# Minibinder design review: a Paenibacillus carrier domain-containing protein

The target is a carrier domain-containing protein from Paenibacillus.

Target sequence: MQEQIIAMISEIKDDAQLANRLNEHSSIMEDGGLDSLQLITFLLKVEERFDIEIDFEQFDFDFLESVTTFCNYISELQKTASV

Starting binder: SLSEEERELLATHLWLFNWFADGALEFLREVVAEAEEGGGGETKEDAEEAIEEVHRLQREMRRAVEAGDVEEAKRVLRSVLKLLAEAIRKKRAQ

Folding the sequences together gives this model.
Amino acid sequence: MQEQIIAMISEIKDDAQLANRLNEHSSIMEDGGLDSLQLITFLLKVEERFDIEIDFEQFDFDFLESVTTFCNYISELQKTASV
Amino acid sequence: SLSEEERELLATHLWLFNWFADGALEFLREVVAEAEEGGGGETKEDAEEAIEEVHRLQREMRRAVEAGDVEEAKRVLRSVLKLLAEAIRKKRAQ
């Protein structure tokens, strides 16, 4: 999952070298360098890729603190989406 | 009186709000411009309504900051996030 998240950030930034600078401790907002539109676009792509629903009325920016923290958040949403 | 932590939270949420609000206005104004060129009257009206909603949220954020109301500032920030996400989803569905 972590490698998929890093790849998605690199694709949105159109910067193949970004994947070499990002790791599991990287902050998605600060180290990813996403602007506000790119960040929301990223979150919507994550919804599609992992078949989850992000509730923006409950959204906490702490979920973006690191790639690891964000992957844990996605995994929790996947558990809720299970039948 | 506000604590130092409450002042920092308000400043952080205000900064994030303005960052997303500016992004939303930029996105929505481009949607309006494209609709004017392409003759999409319904799409234009929807985008203009969303722009008015961003302006309403900007007033709400100003009131929350003036009141020192951290929880209201958080609610208003989440509202602009939802607005931007819905606008992007709607554009992609066209």

All structures and effects on binding described here are computed predictions, not laboratory measurements.

## Around the target's Phe61 and Leu44

Trial 1 makes two changes to the starting binder, Leu16→Met in helix 1 and Arg78→Phe in helix 3, and is predicted to impair binding. Met16 rests against the target's Phe61, as the leucine does. Phe78 stays beside the target's Glu57 and also reaches Phe61, but gives up the arginine's hydrogen bond to the Phe59 backbone. That loss is a plausible cause, though neither change is tested alone.

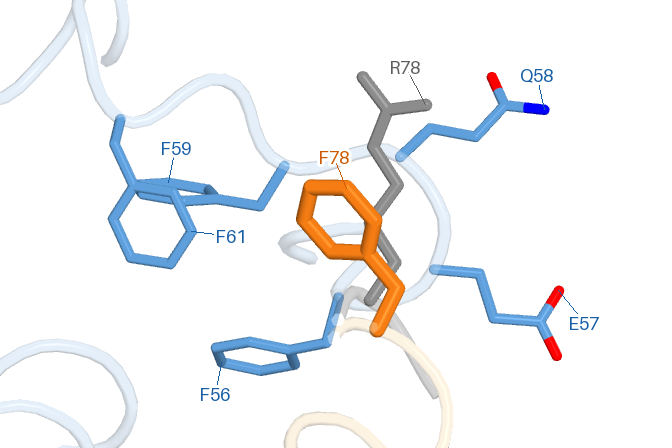
Arg78→Phe, with the old side chain in gray, the new one in orange, and target residues including Glu57, Phe59 and Phe61 in blue. Dashes in these pictures mark polar contacts in a single prediction; the text follows the consensus of the predictions, so the two can differ.

In trial 2, Arg89→His in helix 3 is predicted to be very harmful. Arginine lies along the target's Leu44 and forms a salt bridge with its Glu47. Histidine, shorter and mostly uncharged, loses the bridge and only grazes Leu44. Binder Arg78 also loses its backbone hydrogen bond, and Leu81 its contact with the target's Phe56, suggesting that Arg89 helps seat the whole helix.

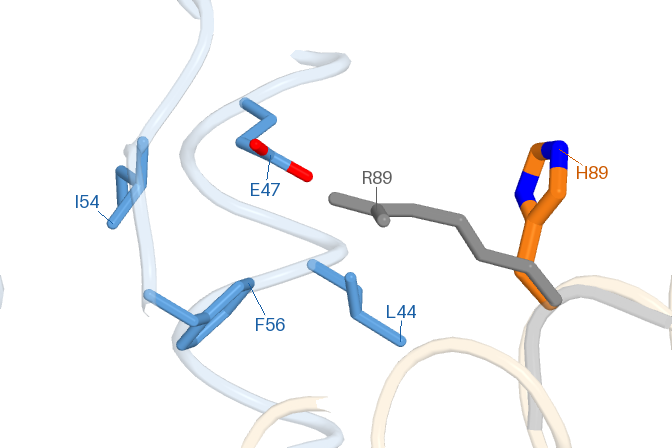
Arg89→His beside the target's Leu44 and Glu47.

## The target's helix from Ser36 to Ile40

Trial 3 pairs Trp19→Ile in helix 1 with Ala85→Leu in helix 3, and the modelled interface deteriorates sharply. Trp19 covers the target's Met29, Leu34, Asp35 and Ser36, with a backbone hydrogen bond to the serine, while Ala85 sits against the target's Phe56. The variant cannot be placed reliably, so its contacts are unknown. Isoleucine may be too small to replace the indole ring, and leucine too large for the alanine's space.

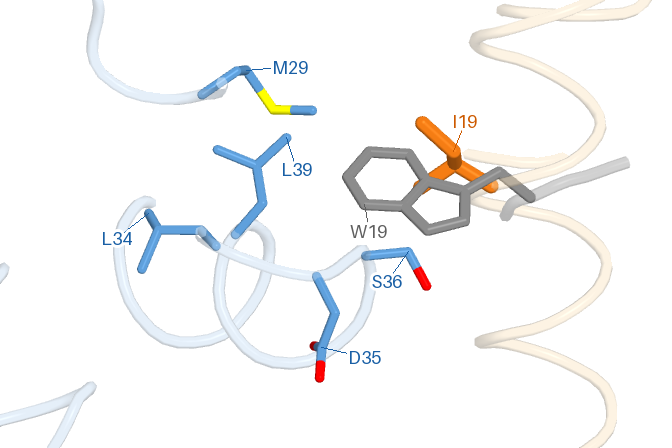
Trp19→Ile with the target's Met29, Leu34, Asp35 and Ser36.

Leu77→Glu and Leu84→Val, both in helix 3, make up trial 4 and are predicted to be harmful. Leu77 meets the target's Phe61, and Leu84 its Leu37 and Ile40; both replacements merely brush those partners. A charge beside an aromatic ring and a shorter hydrophobic side chain probably both thin the packing, even though binder Leu81 gains contact with Ile40.

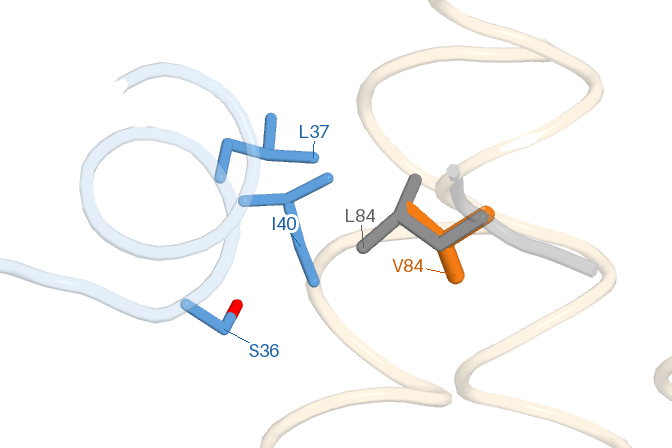
Leu84→Val opposite the target's Ser36, Leu37 and Ile40.

Trial 5 combines Leu16→Ile and Phe27→Ile in helix 1 and is predicted to impair binding severely. The original residues touch the target's Phe61 and Leu37 respectively, but the variant has no dependable bound position. Isoleucine branches next to the backbone, which may suit this helix and its packing less well.

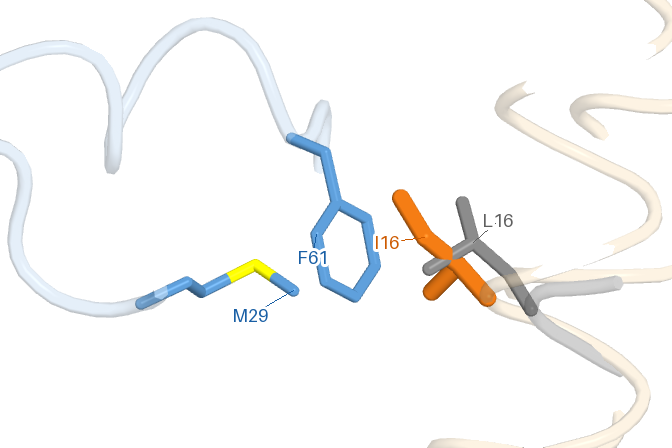
Leu16→Ile near the target's Met29 and Phe61.

With Phe20→His and Arg78→Phe in trial 6, the modelled interface deteriorates greatly. From helix 1, Phe20 spans the target's Ser36, Leu39, Ile40 and Phe61. Histidine hydrogen-bonds to Ser36 and keeps Ile40, but lets go of Leu39 and Phe61. The hydrogen bonds from binder positions 19 and 78 disappear, and Leu81 parts from the target's Phe56 and Phe61. A new polar contact seems a poor exchange for these losses.

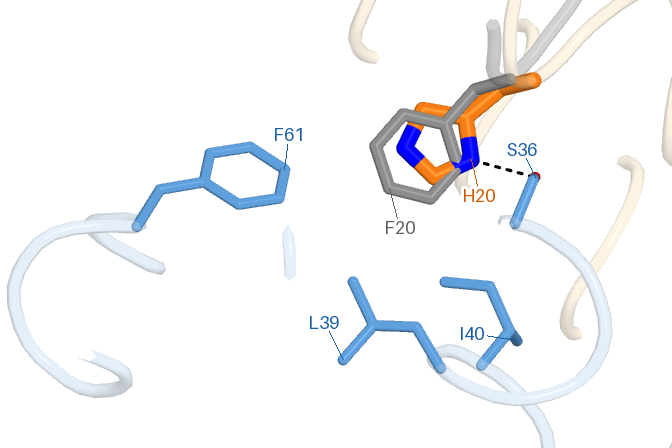
Phe20→His among the target's Ser36, Leu39, Ile40 and Phe61.

## Along the binder's helix 3

Trial 7, Leu81→Lys with Arg89→Leu, is predicted to be very harmful. Leu81 normally lies against the target's Phe56 and Phe61, and Arg89 pairs with its Glu47. No trustworthy complex emerges, but the likely costs are a charge pushed into an aromatic patch and the removal of a salt bridge.

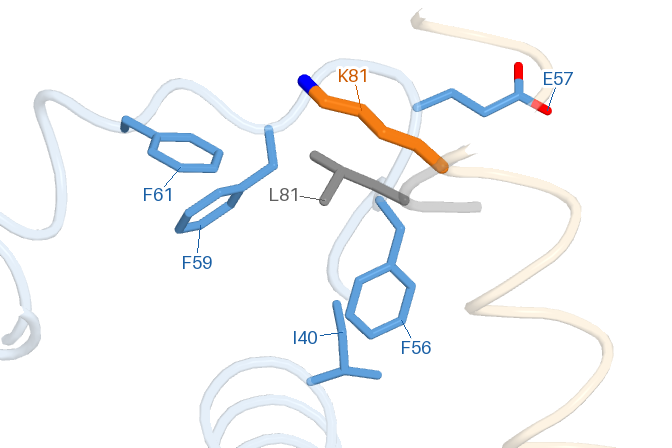
Leu81→Lys facing the target's Phe56, Phe59 and Phe61.

Trial 8 introduces Leu81→His and Lys82→Arg, which together are predicted to impair binding greatly. The binder's placement is again too uncertain to give contacts. Arginine could in principle preserve the lysine's salt bridge to the target's Glu57, so suspicion falls more on the polar histidine among the target's phenylalanines.

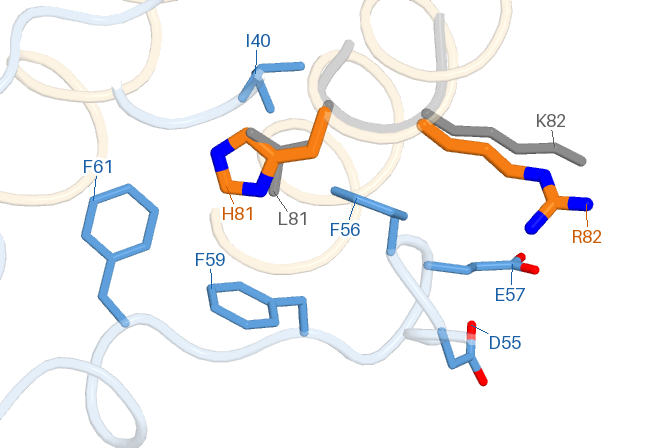
Leu81→His and Lys82→Arg with the target's Phe56, Glu57 and Phe61.

In trial 9, Lys91→His is predicted to be harmless, with no clear gain. Neither residue makes lasting contact with the target, which fits the indifference. Binder Arg92 is no longer close to the like-charged Lys45 of the target, but this brings no evident benefit, and the change is not kept.

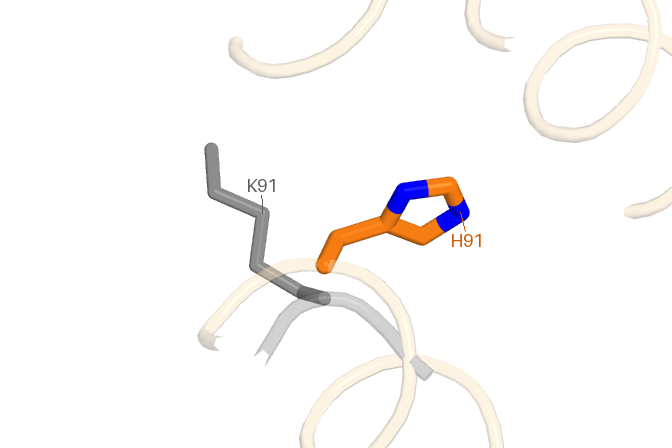
Lys91→His, with no target residue near enough to be drawn.

## Between the target's Ser36 and Phe61

Phe20→Asn and Leu77→Ile come together in trial 10, where the modelled interface deteriorates badly. Ile77 maintains the contact with the target's Phe61. Asn20 only skims the target's Ser36 and Phe61 and no longer reaches its Leu39 or Ile40. The small polar side chain probably leaves this largely hydrophobic site underfilled.

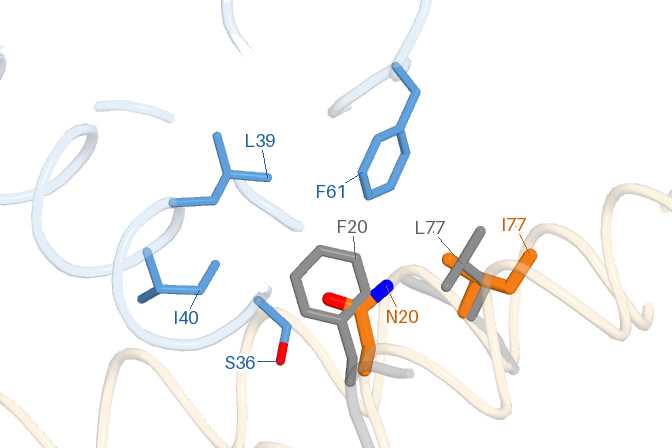
Phe20→Asn and Leu77→Ile around the target's Ser36, Ile40 and Phe61.

Trial 11 joins Phe20→Tyr to Gly23→Leu, a turn further along helix 1, and is predicted to be highly harmful. Gly23 lies in faint contact with the target's Ser36 and Leu37, and the variant yields no reliable arrangement. Leucine might crowd that close approach, or the tyrosine hydroxyl might fit poorly where Phe20 packs.

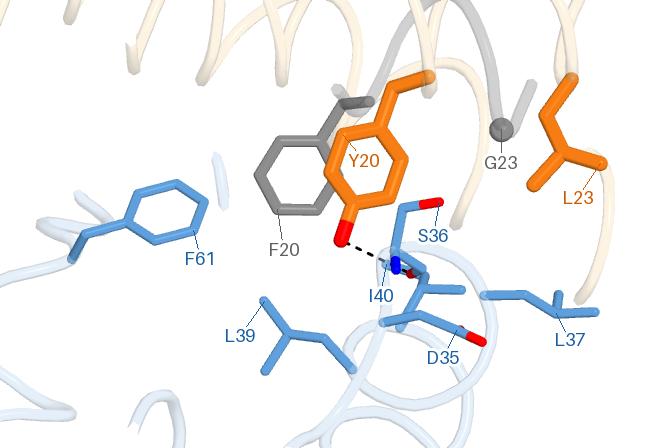
Phe20→Tyr and Gly23→Leu with the target's Ser36, Leu37, Ile40 and Phe61.

## The target's Phe56 and the charged rim

In trial 12, Ala85→Ile alone is predicted to impair binding. Isoleucine keeps the alanine's contact with the target's Phe56 and adds Ile40. However, binder Arg78 shifts its hydrogen bond from the target's Phe59 backbone to that of Glu57, and binder Lys82 stops packing against Glu57. The added bulk appears to disturb how helix 3 meets this target loop.

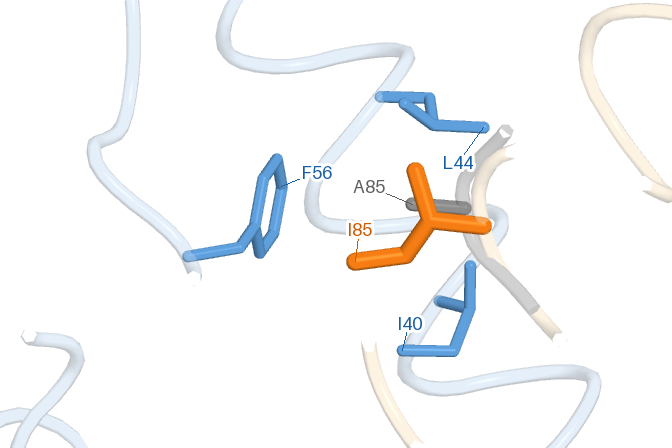
Ala85→Ile beside the target's Ile40, Leu44 and Phe56.

Trial 13 makes the change Ala85→Met, and the modelled interface deteriorates sharply. Methionine reaches the target's Ile40 and Leu44 as well as Phe56, and binder Arg78 makes the same switch of backbone partner. Although the larger residues touch more of the target, the position seems to need a small side chain.

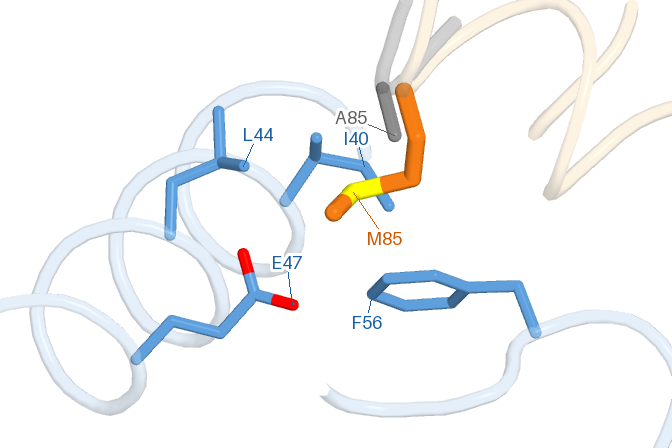
Ala85→Met with the target's Ile40, Leu44, Glu47 and Phe56.

Phe27→Glu with Arg92→Gly, in trial 14, is predicted to be harmful. Glu27 still meets the target's Leu37, but offers a charge to a hydrophobic partner. Gly92, late in helix 3, sheds both the arginine's unfavorable closeness to the target's Lys45 and its salt bridge with Glu48. Binder Arg78 loses its backbone hydrogen bond too, and either change could be responsible.

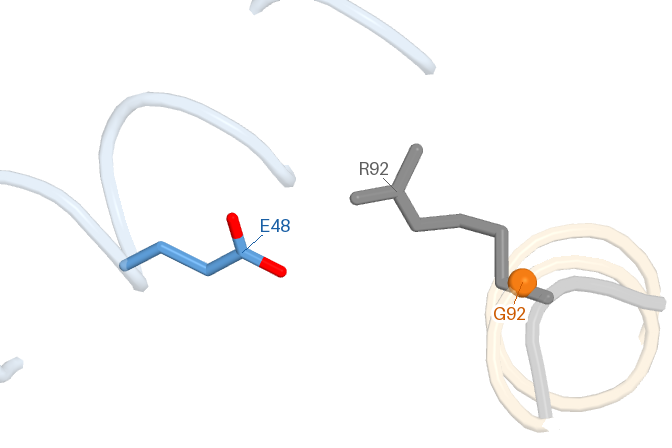
Arg92→Gly near the target's Glu48.

Trial 15 tests Leu81→Tyr, which is predicted to impair binding severely. Tyrosine retains the target's Phe56 and Phe61, adds Phe59, and hydrogen-bonds to the Phe56 and Phe59 backbones. Meanwhile binder Arg78 moves its bond from Phe59 to the target's Glu57, and Lys82 loses its packing there. The gains make the size of the drop hard to explain, though the larger ring may displace its neighbors.

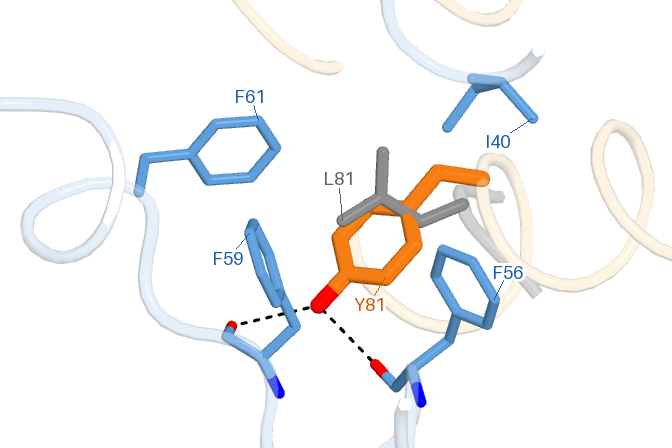
Leu81→Tyr among the target's Ile40, Phe56, Phe59 and Phe61.

## Packing around the target's Ile40

Trial 16 combines Phe20→Leu with Leu84→Phe and is predicted to improve binding. Leu20 keeps only the target's Phe61, while Phe84 holds the target's Leu37 and Ile40 and picks up Ser36. In effect, the aromatic ring covering Ser36 and Ile40 now comes from helix 3 instead of helix 1, and both positions stay hydrophobic. The changes may compensate for each other, so neither earns the credit alone. This variant replaces the start as the working design.

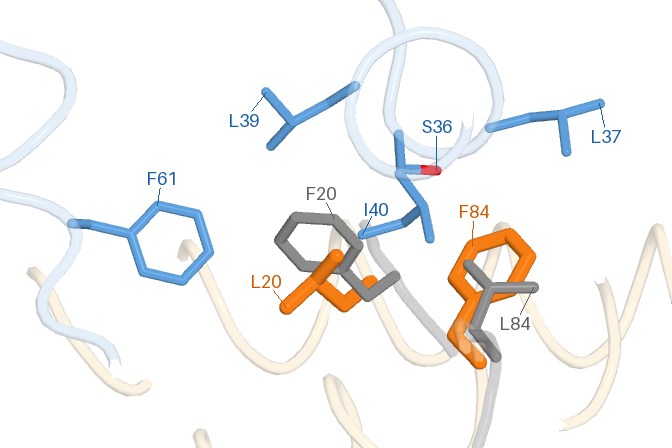
Phe20→Leu and Leu84→Phe with the target's Ser36, Leu37, Ile40 and Phe61.

Adding Glu30→Gln and Ile88→Val in trial 17 is predicted to be helpful. Position 30, in helix 1, has no persistent target contact in either form. In helix 3, Ile88 of the working design touches the target's Leu37, Ile40 and Leu44; valine keeps the latter two, and binder Ala85 now reaches Ile40. The smaller residue may let the helix settle closer, and removing a negative charge may also suit this acidic target. Both changes are carried forward.

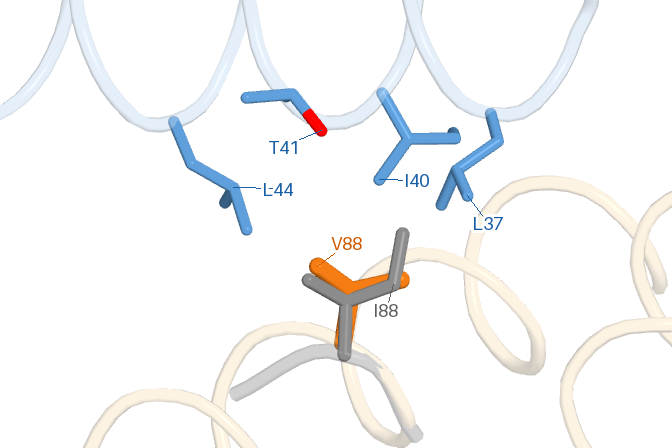
Ile88→Val opposite the target's Leu37, Ile40, Thr41 and Leu44.

## The target's loop from Phe56 to Phe61

With Arg78→Asn in trial 18, the modelled interface improves. In the working design, Arg78 leans on the target's Glu57 and Gln58 and lacks the backbone hydrogen bond seen at the start. Asparagine stays against Glu57 and bonds to the backbones of the target's Phe56 and Phe59, while binder Lys74 gains a bond to the Phe59 backbone. A short amide that can both donate and accept hydrogen bonds seems well matched to this loop. Asn78 joins the working design.

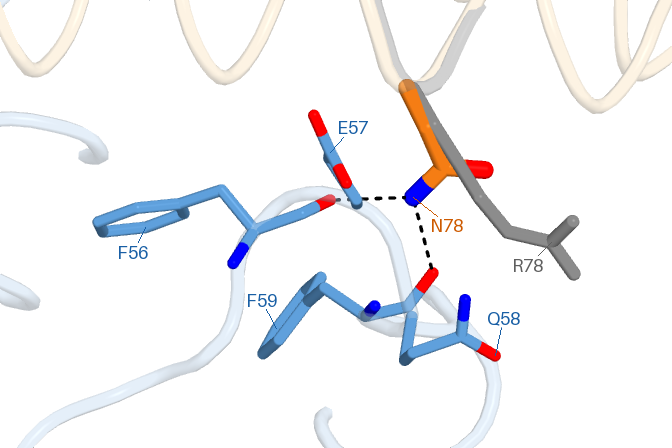
Arg78→Asn beside the target's Phe56, Glu57, Gln58 and Phe59.

Trial 19 applies Leu16→Pro and Leu20→Gln, a pair predicted to be very harmful. Pro16 still touches the target's Phe61, whereas Gln20 leaves that ring for the target's Ser36 and Ile40, bonding to the Ser36 backbone. Binder Trp19 loses its own bond to Ser36, and Lys82 and Ala85 lose the target's Phe56 and Ile40 respectively. Proline probably distorts helix 1, and glutamine may be too polar for its site. Neither is kept.

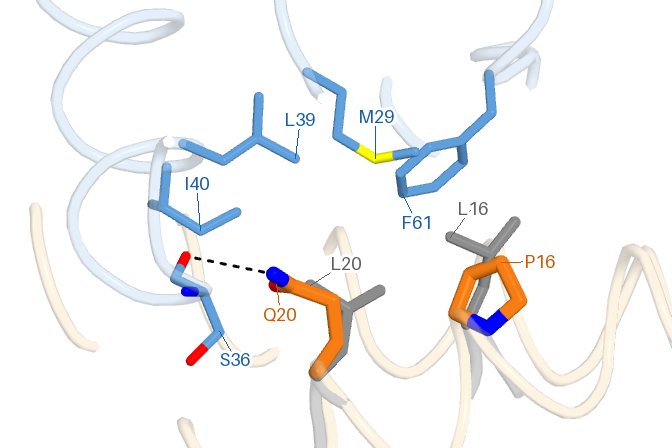
Leu20→Gln and Leu16→Pro with the target's Met29, Ser36, Ile40 and Phe61.

## The interface as a whole

The best design comes from trial 18 and carries Phe20→Leu, Glu30→Gln, Arg78→Asn, Leu84→Phe and Ile88→Val. Together these are predicted to improve binding greatly over the start, and the interface is modelled with confidence.

Final binder: SLSEEERELLATHLWLFNWLADGALEFLRQVVAEAEEGGGGETKEDAEEAIEEVHRLQREMRRAVEAGDVEEAKRVLNSVLKLFAEAVRKKRAQ

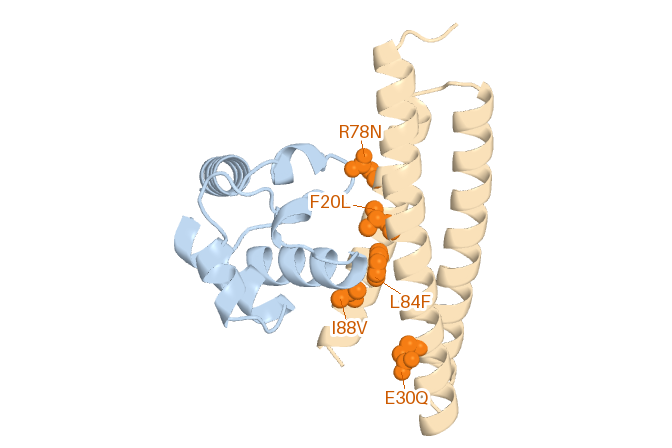
The final complex, with the target in pale blue, the binder in pale orange and side chains that differ from the start as orange spheres.

The predictions favor a closely fitted hydrophobic face built from two binder helices. Leucines at 16, 20, 77 and 81 surround the target's Phe61, with Leu81 also meeting its Phe56 and Phe59. Binder Trp19 covers the region around the target's Ser36, and Phe27 meets its Leu37. Along the target's Ile40 and Leu44, the favored binder residues are an aromatic at 84, paired with leucine at 20, a small alanine at 85 and a compact valine at 88, although the valine is tested only alongside Gln30.

Around that core, the predictions favor a short amide at binder position 78 to bond with the target's loop backbone, supported by Lys74. Long positive side chains at 82, 89 and 92 pair with the target's Glu57, Glu47 and Glu48 respectively.

Single changes argue against extra bulk at binder position 85, tyrosine at 81 and histidine at 89. Paired changes argue, less directly, against polar or charged residues at 20, 27, 77 and 81, a smaller residue at 19 and proline within helix 1. Extra contacts in one place are not enough: the predictions favor side chains that fit without unsettling the packing and backbone hydrogen bonds around them.